# An antibody Fv against a helical face of a sigma24 family protein

A protein surface that mixes exposed hydrophobic side chains with charged ones poses a double problem: a binder must cover the greasy patches while leaving nearby charges a partner or access to water. This site, mostly helical and rich in acidic residues, belongs to a Planomonospora protein of the sigma24 family of specialized RNA polymerase sigma factors.

Target: MTEEDEAAFDEFLAARSTALLRTAILVCGASQHDAEDLGQHALEKVYRHWDRIRHDNPEAYARRVVVNAAISPRSPGTGRGRS

Starting Fv: VH: EVKLHQSGAELVNPGASVKISCKAPGYTSTSFLIEWVKQRPGHGLEWIGEIYLRRGVTNYNEKFKDKATFTADTSSNTAYMQLSSLTSDDSAVYYCAKLVLMYWGQGTTVTVSS VL: DIELTQSPSSMYASLGERVTITCKASQDISDALNWFQQKPGKSPKTLIYHASNLADGVPSRFSGSGSGQDYSLIISSLEFEDMGIYYCLQDYEKPYTFGGGTKLELK

In silico complex, binder last:
Amino acid sequence: MTEEDEAAFDEFLAARSTALLRTAILVCGASQHDAEDLGQHALEKVYRHWDRIRHDNPEAYARRVVVNAAISPRSPGTGRGRS
Amino acid sequence: EVKLHQSGAELVNPGASVKISCKAPGYTSTSFLIEWVKQRPGHGLEWIGEIYLRRGVTNYNEKFKDKATFTADTSSNTAYMQLSSLTSDDSAVYYCAKLVLMYWGQGTTVTVSS
Amino acid sequence: DIELTQSPSSMYASLGERVTITCKASQDISDALNWFQQKPGKSPKTLIYHASNLADGVPSRFSGSGSGQDYSLIISSLEFEDMGIYYCLQDYEKPYTFGGGTKLELK
């Protein structure tokens, strides 16, 4: 990524990361460790695809990642188990 | 659950600075976000701002942007808040918290001497 | 900034009594309302998140309700250990803001 792309991602992070974490908390229920990991996972996906999704609603993309990962406990990279 | 541990109480002179630490012992990955909150007797609770630890990205409550500075050390999973140009109005208990204020540190009392 | 108005500012209640504390937001906050308990000398403890979800380890006598601008914390049957100060917090938009607190004392 260019320096401009990195700065735009940081602006997104500052503006939207807390809302993403709130979404992760709600879909994970009471497990705070799982919610933190899920939020971090979703942001890593946004970062990897930033050049593609930057102009195409990255918050909706990130929220979809969170919801999909929470529904699928065997998803690669999450390691998440819901009790 | 991971518990947040804050540095100890500070007694400081007016005009000085103080740096408060907040660490999540035993947590193996970098914490997502750390929030900072001020509590004074008779003034309730005030949100100071937050830091996303992995990138050092910050959000400040406008009221505190000239008072507080957030930093982080990701290798130790530690967040810091520096308070500058201290006055008696800065005497308070300061908390760090995570998961959008769901889990709180034990608090750090800062007393600005006269 | 979104203002939160808690009512009452203080109250006395008896053991076993049903207690209701209210929090009114200056605008619709879409259930982004949380409740905390703080005992003397301690840090705040989360009771309820997102208006109605009970946090881990919180007794089931605590519940939250409401929507839009109007929210309530309910203690179905007051116990001695429930003494303290209760705060609401909105996390709908920054800066996040707290209610003024409700001091709950036993008769």

All structures and outcomes are computed, with changes in binding reflecting how a structure prediction model rates each variant's interface. Antibody residues carry HC or LC for heavy or light chain and are numbered sequentially along each; unprefixed residues are the target's. The parent is the best design so far.

## The contacts around Q40 and I25

Round 1 tests HC R54H in CDR-H2, where the arginine lies against Q40 and forms a salt bridge with E44. The variant is predicted to bind worse. Histidine only grazes Q40, probably being too short and too weakly charged to replace the bridge.

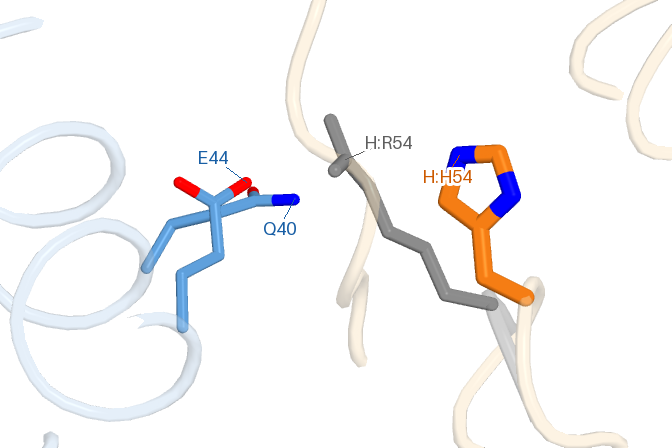
HC R54H beside Q40 and E44, with the old side chain gray, the new one orange and target residues blue. In every panel, a dashed line is a polar contact in that particular model; the text follows the consensus of the predictions, so the two can differ.

Round 2 makes LC Y49T, at a framework tyrosine resting on I25 and L26. The modelled interface deteriorates. Threonine makes no lasting contact, suggesting that this hydrophobic patch needs a side chain with more reach.

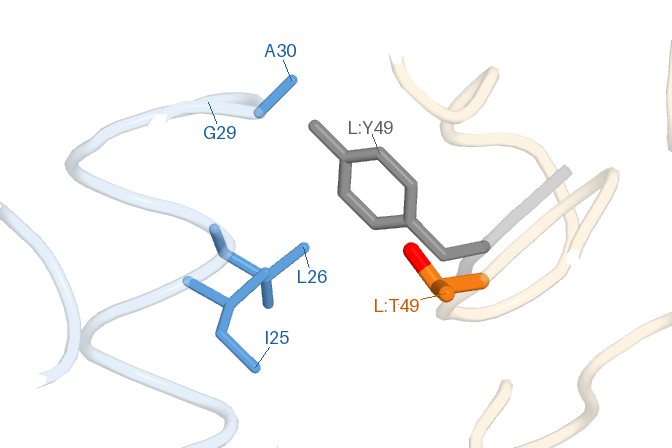
LC Y49T with I25, L26, G29 and A30.

In round 3, HC F32Y alters a CDR-H1 ring that sits among S17, L21, E36, G39, Q40 and L43, its backbone hydrogen-bonded to E36. Predicted binding is stronger, and this becomes the parent. Tyrosine keeps those contacts and adds a hydrogen bond to the S17 backbone, the likely source of the gain.

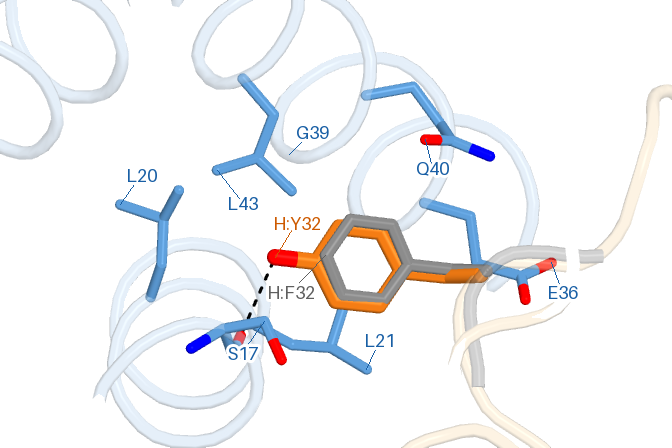
HC F32Y among S17, L21, E36, Q40 and L43.

Round 4 combines HC S29Q + Y32F + N59D with LC Y49P. In the parent, HC S29 brushes D37, HC Y32 and HC N59 bond to the backbone at S17 and A14 respectively, and LC Y49 covers I25, L26 and A30. The variant ranks far lower. Both of those hydrogen bonds vanish, proline leaves the hydrophobic patch, and glutamine finds no partner. The blame cannot be assigned to one mutation.

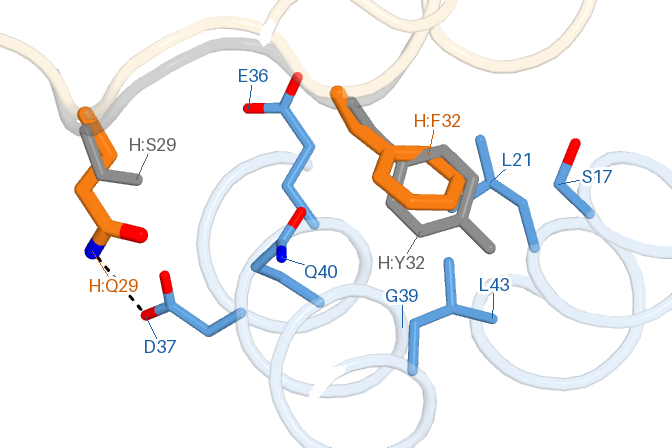
HC Y32F and HC S29Q near S17, L21, E36, D37 and Q40.

## The heavy chain along the helices

Round 5 brings HC K98Y to CDR-H3, where lysine touches Q32 and pairs with E36. It is predicted to destabilize the complex severely. No reliable binding arrangement emerges, plausibly because a bulky neutral ring cannot balance the charge of E36.

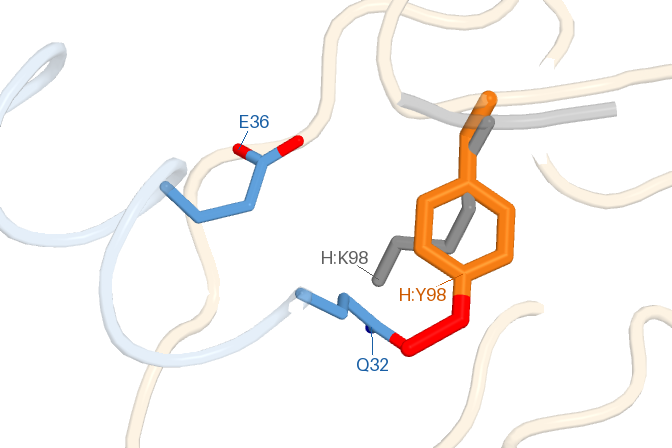
HC K98Y with Q32 and E36.

Round 6 tries HC L33I, at a CDR-H1 leucine in contact with T18. Predicted binding is much weaker. Isoleucine meets S17 and L21 instead, and the hydrogen bonds from HC T30 to Q40 and HC Y32 to S17 disappear. Branching nearer the backbone may disturb the loop, though the contacts do not explain so large a drop.

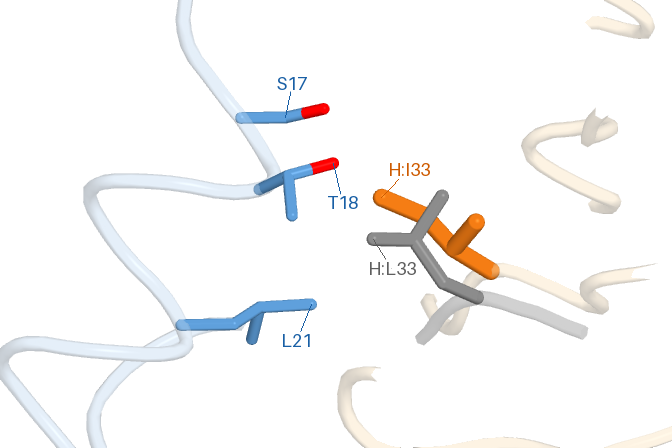
HC L33I with S17, T18 and L21.

Round 7, HC R54G, removes the side chain that pairs with E44. The variant ranks lower. Glycine has no persistent target contact, so nothing at this position makes up for the salt bridge, and the loop may also loosen.

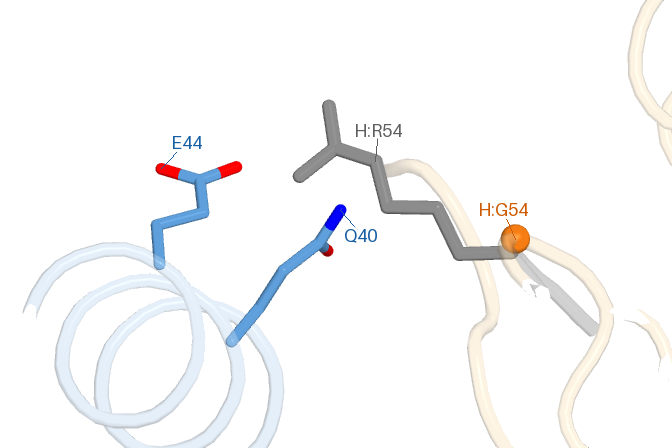
HC R54G near Q40 and E44.

Round 8 replaces the same E44 partner through HC R54W. Predicted binding is essentially unchanged, and the parent stays. Tryptophan spreads across F9, Q40, L43, E44 and Y47. This broad packing apparently offsets the lost ion pair, as histidine and glycine could not.

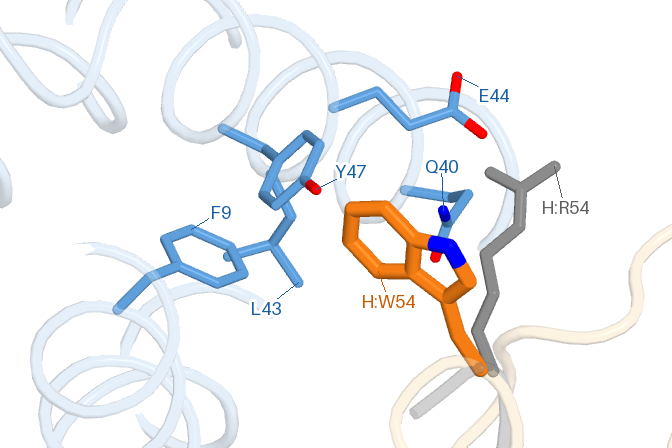
HC R54W with F9, Q40, L43, E44 and Y47.

Round 9 introduces HC Y32E, replacing the ring that bonds to S17 and lies between L21 and L43. The modelled interface deteriorates. Glutamate gives up that packing and sits close to E36, where like charges probably repel.

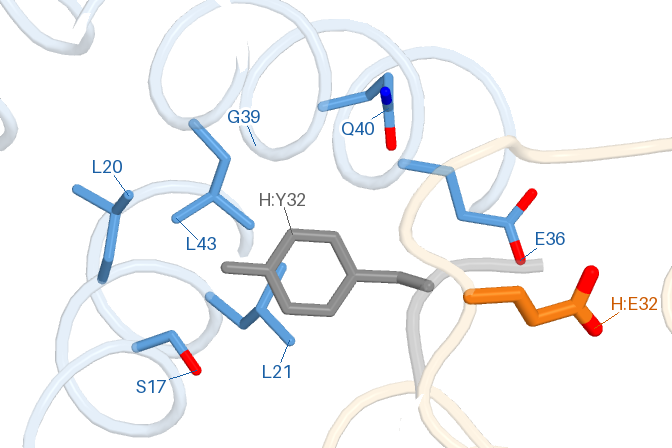
HC Y32E among S17, L21, E36, Q40 and L43.

Round 10 joins HC T30N + R54H + V100E with LC N53L. The HC T30 backbone bonds to Q40, HC R54 pairs with E44, HC V100 nestles against T18, L21 and R22, and LC N53 skims L26. The variant is predicted to bind far worse, with no dependable placement on the target. A carboxylate beside L21 could be costly, and HC R54H alone ranked lower earlier, but their shares here are unknown.

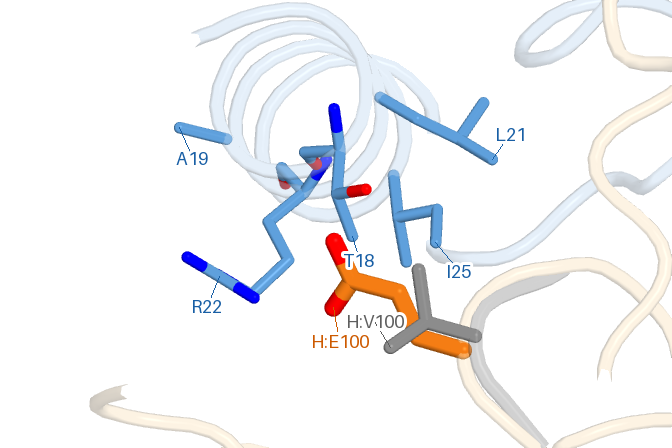
HC V100E laid onto the parent's pose, near T18, L21, R22 and I25.

## The acidic patch at E6 and D10, and CDR-H3

Round 11 tests HC R55S. This CDR-H2 arginine forms salt bridges with E6 and D10 while lying along F9 and L13. The variant ranks far lower, and the model cannot settle on a complex. Serine presumably supplies neither the charge nor the length for those contacts.

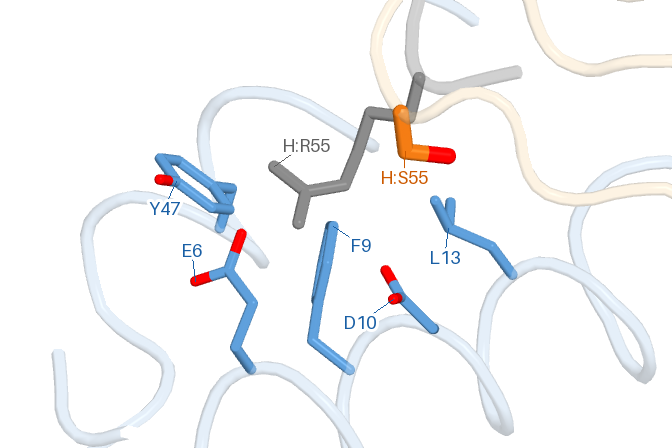
HC R55S with E6, F9, D10, L13 and Y47.

Round 12 makes HC L99M, at a CDR-H3 leucine touching L21, I25, Q32 and E36. The mutation is predicted to stabilize the complex and is carried forward. Methionine trades L21 for A35 and retains the rest; its flexible, unbranched chain may fit this space more easily.

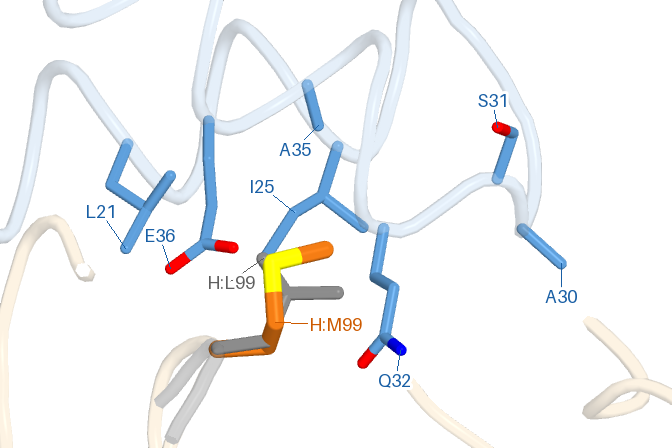
HC L99M among L21, I25, Q32, A35 and E36.

Round 13 puts HC R55I at the arginine spanning E6, D10, F9 and L13. Predicted binding is far weaker, and no trustworthy pose is found. Taken with serine, this suggests that hydrophobic bulk cannot stand in for a long cationic side chain here.

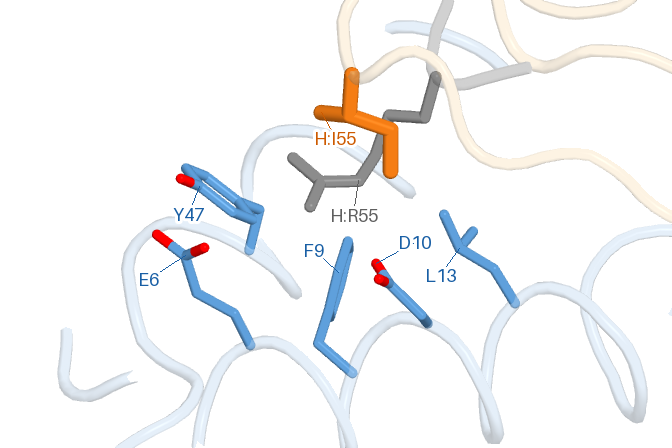
HC R55I with E6, F9, D10, L13 and Y47.

## The T18 and R22 face and its surroundings

Round 14 combines HC E50Q + R54W with LC D91H + Y96A. HC E50 hydrogen-bonds to T18, and HC R54 contacts Q40 and E44. In CDR-L3, LC D91 forms a salt bridge with R22, while LC Y96 touches T18 and bonds to R22. The modelled interface improves, giving a new parent.

Glutamine keeps the T18 bond, tryptophan again covers F9, Q40, L43, E44 and Y47, and histidine holds R22 by hydrogen bonds and packing. Alanine makes no stable contact, while LC A32 now meets R22. Shedding acidic residues may suit this acidic target, but no mutation can be credited separately, and HC R54W alone was neutral on an earlier parent.

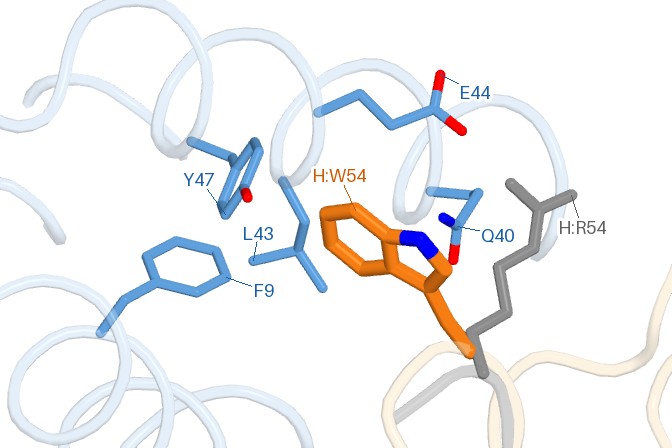
HC R54W with F9, Q40, L43, E44 and Y47.

Round 15 tries LC N53D in CDR-L2, where asparagine only skims L26. The variant ranks about level with the parent and is not kept. Aspartate is just as peripheral, so its charge probably stays in water.

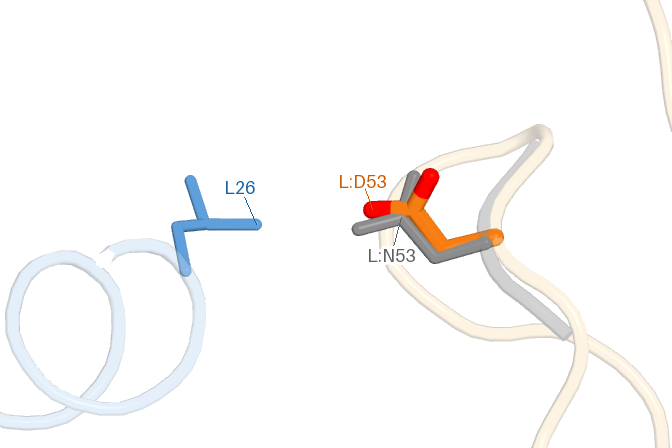
LC N53D beside L26.

## The surroundings of E36 and Q32

Round 16 makes HC Y32K + Q50V + Y52F + K98R. In the parent, HC Y32 lies between L21 and L43 and bonds to S17, HC Q50 bonds to T18, HC Y52 grazes L13, and HC K98 contacts Q32 and E36. The variant is predicted to bind worse. The new lysine and arginine both pair with E36, and phenylalanine packs against L13 and L43. However, the tyrosine's broad packing, the T18 bond and the HC N59 contacts with A14 are gone, and together these losses may outweigh the gains.

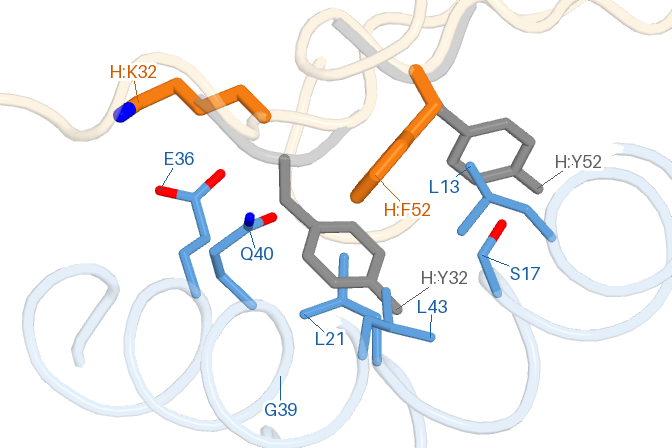
HC Y32K and HC Y52F near L13, S17, L21, E36 and L43.

Round 17 tests HC Y32N, removing the ring that bonds to S17 and touches L21, E36, G39, Q40 and L43. Predicted binding holds roughly steady, and the parent is retained. Asparagine merely brushes E36, so the contacts do not explain this tolerance. The ring seems dispensable in this parent, hinting that charge mattered for HC Y32E, although that was tested in a different background.

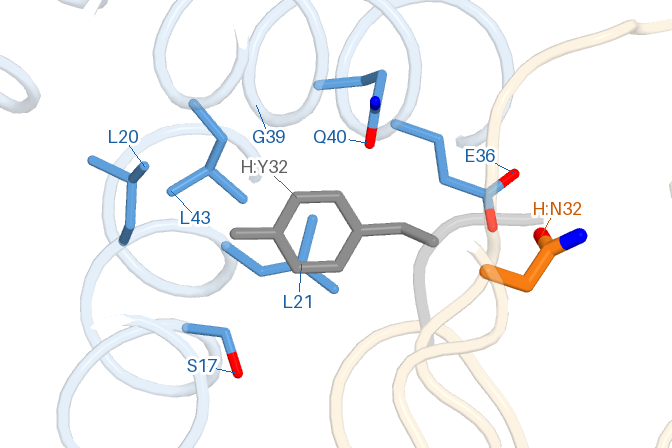
HC Y32N among S17, L21, E36, Q40 and L43.

Round 18 joins HC Y103W with LC A32E + N53Y + K94I. HC Y103 rests on Q32 and bonds to the A30 backbone, LC A32 touches R22, LC N53 skims L26, and LC K94 lightly meets A14, A15 and T18. The variant ranks lower. Tryptophan bonds to Q32 instead of A30, glutamate pairs with R22, tyrosine covers L26, and isoleucine loses touch. Hydrogen bonds from HC S29 to D37 and HC Y32 to S17 also go, so the new contacts may come at the expense of the fit elsewhere.

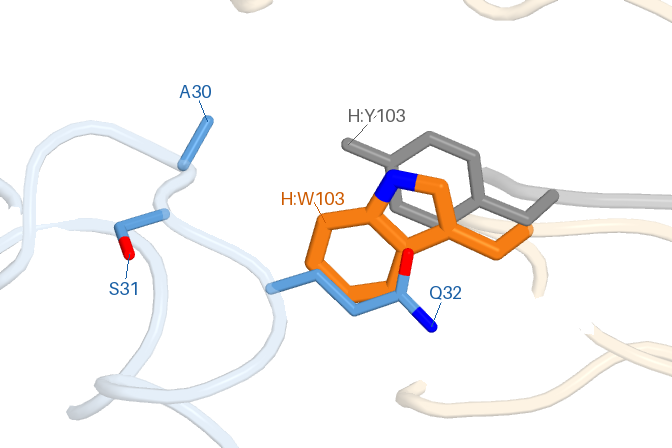
HC Y103W with A30, S31 and Q32.

## What the target wants

The best design comes from round 14 and carries HC F32Y + E50Q + R54W + L99M with LC D91H + Y96A. It is predicted to bind far better than the start, with a confidently modelled interface.

Final Fv: VH: EVKLHQSGAELVNPGASVKISCKAPGYTSTSYLIEWVKQRPGHGLEWIGQIYLWRGVTNYNEKFKDKATFTADTSSNTAYMQLSSLTSDDSAVYYCAKMVLMYWGQGTTVTVSS VL: DIELTQSPSSMYASLGERVTITCKASQDISDALNWFQQKPGKSPKTLIYHASNLADGVPSRFSGSGSGQDYSLIISSLEFEDMGIYYCLQHYEKPATFGGGTKLELK

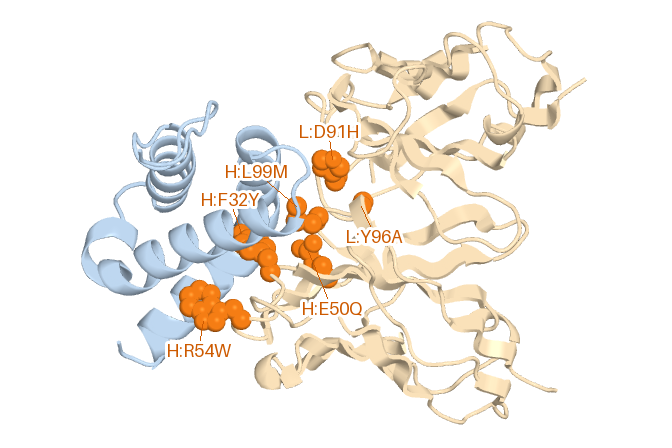
The whole final complex, with the target pale blue, the binder pale orange and side chains that differ from the start as orange spheres.

The predictions favor long cationic side chains at HC R55, facing E6 and D10, and HC K98, facing E36. HC position 54 needs either arginine's salt bridge to E44 or tryptophan's broad packing. Around L21 and I25, they favor leucine at HC 33, methionine at HC 99 and an aromatic at LC 49, with HC V100 completing the cover. Tyrosine is preferred to phenylalanine at HC 32, though asparagine is tolerated in the best design. HC Q50 and LC H91 provide polar partners for T18 and R22, on evidence from combined mutations only.

The predictions argue against neutralizing HC R55 or HC K98, placing an acid beside E36, substituting isoleucine at HC 33, or shrinking HC 54 or LC 49. An added salt bridge does not by itself ensure stronger predicted binding.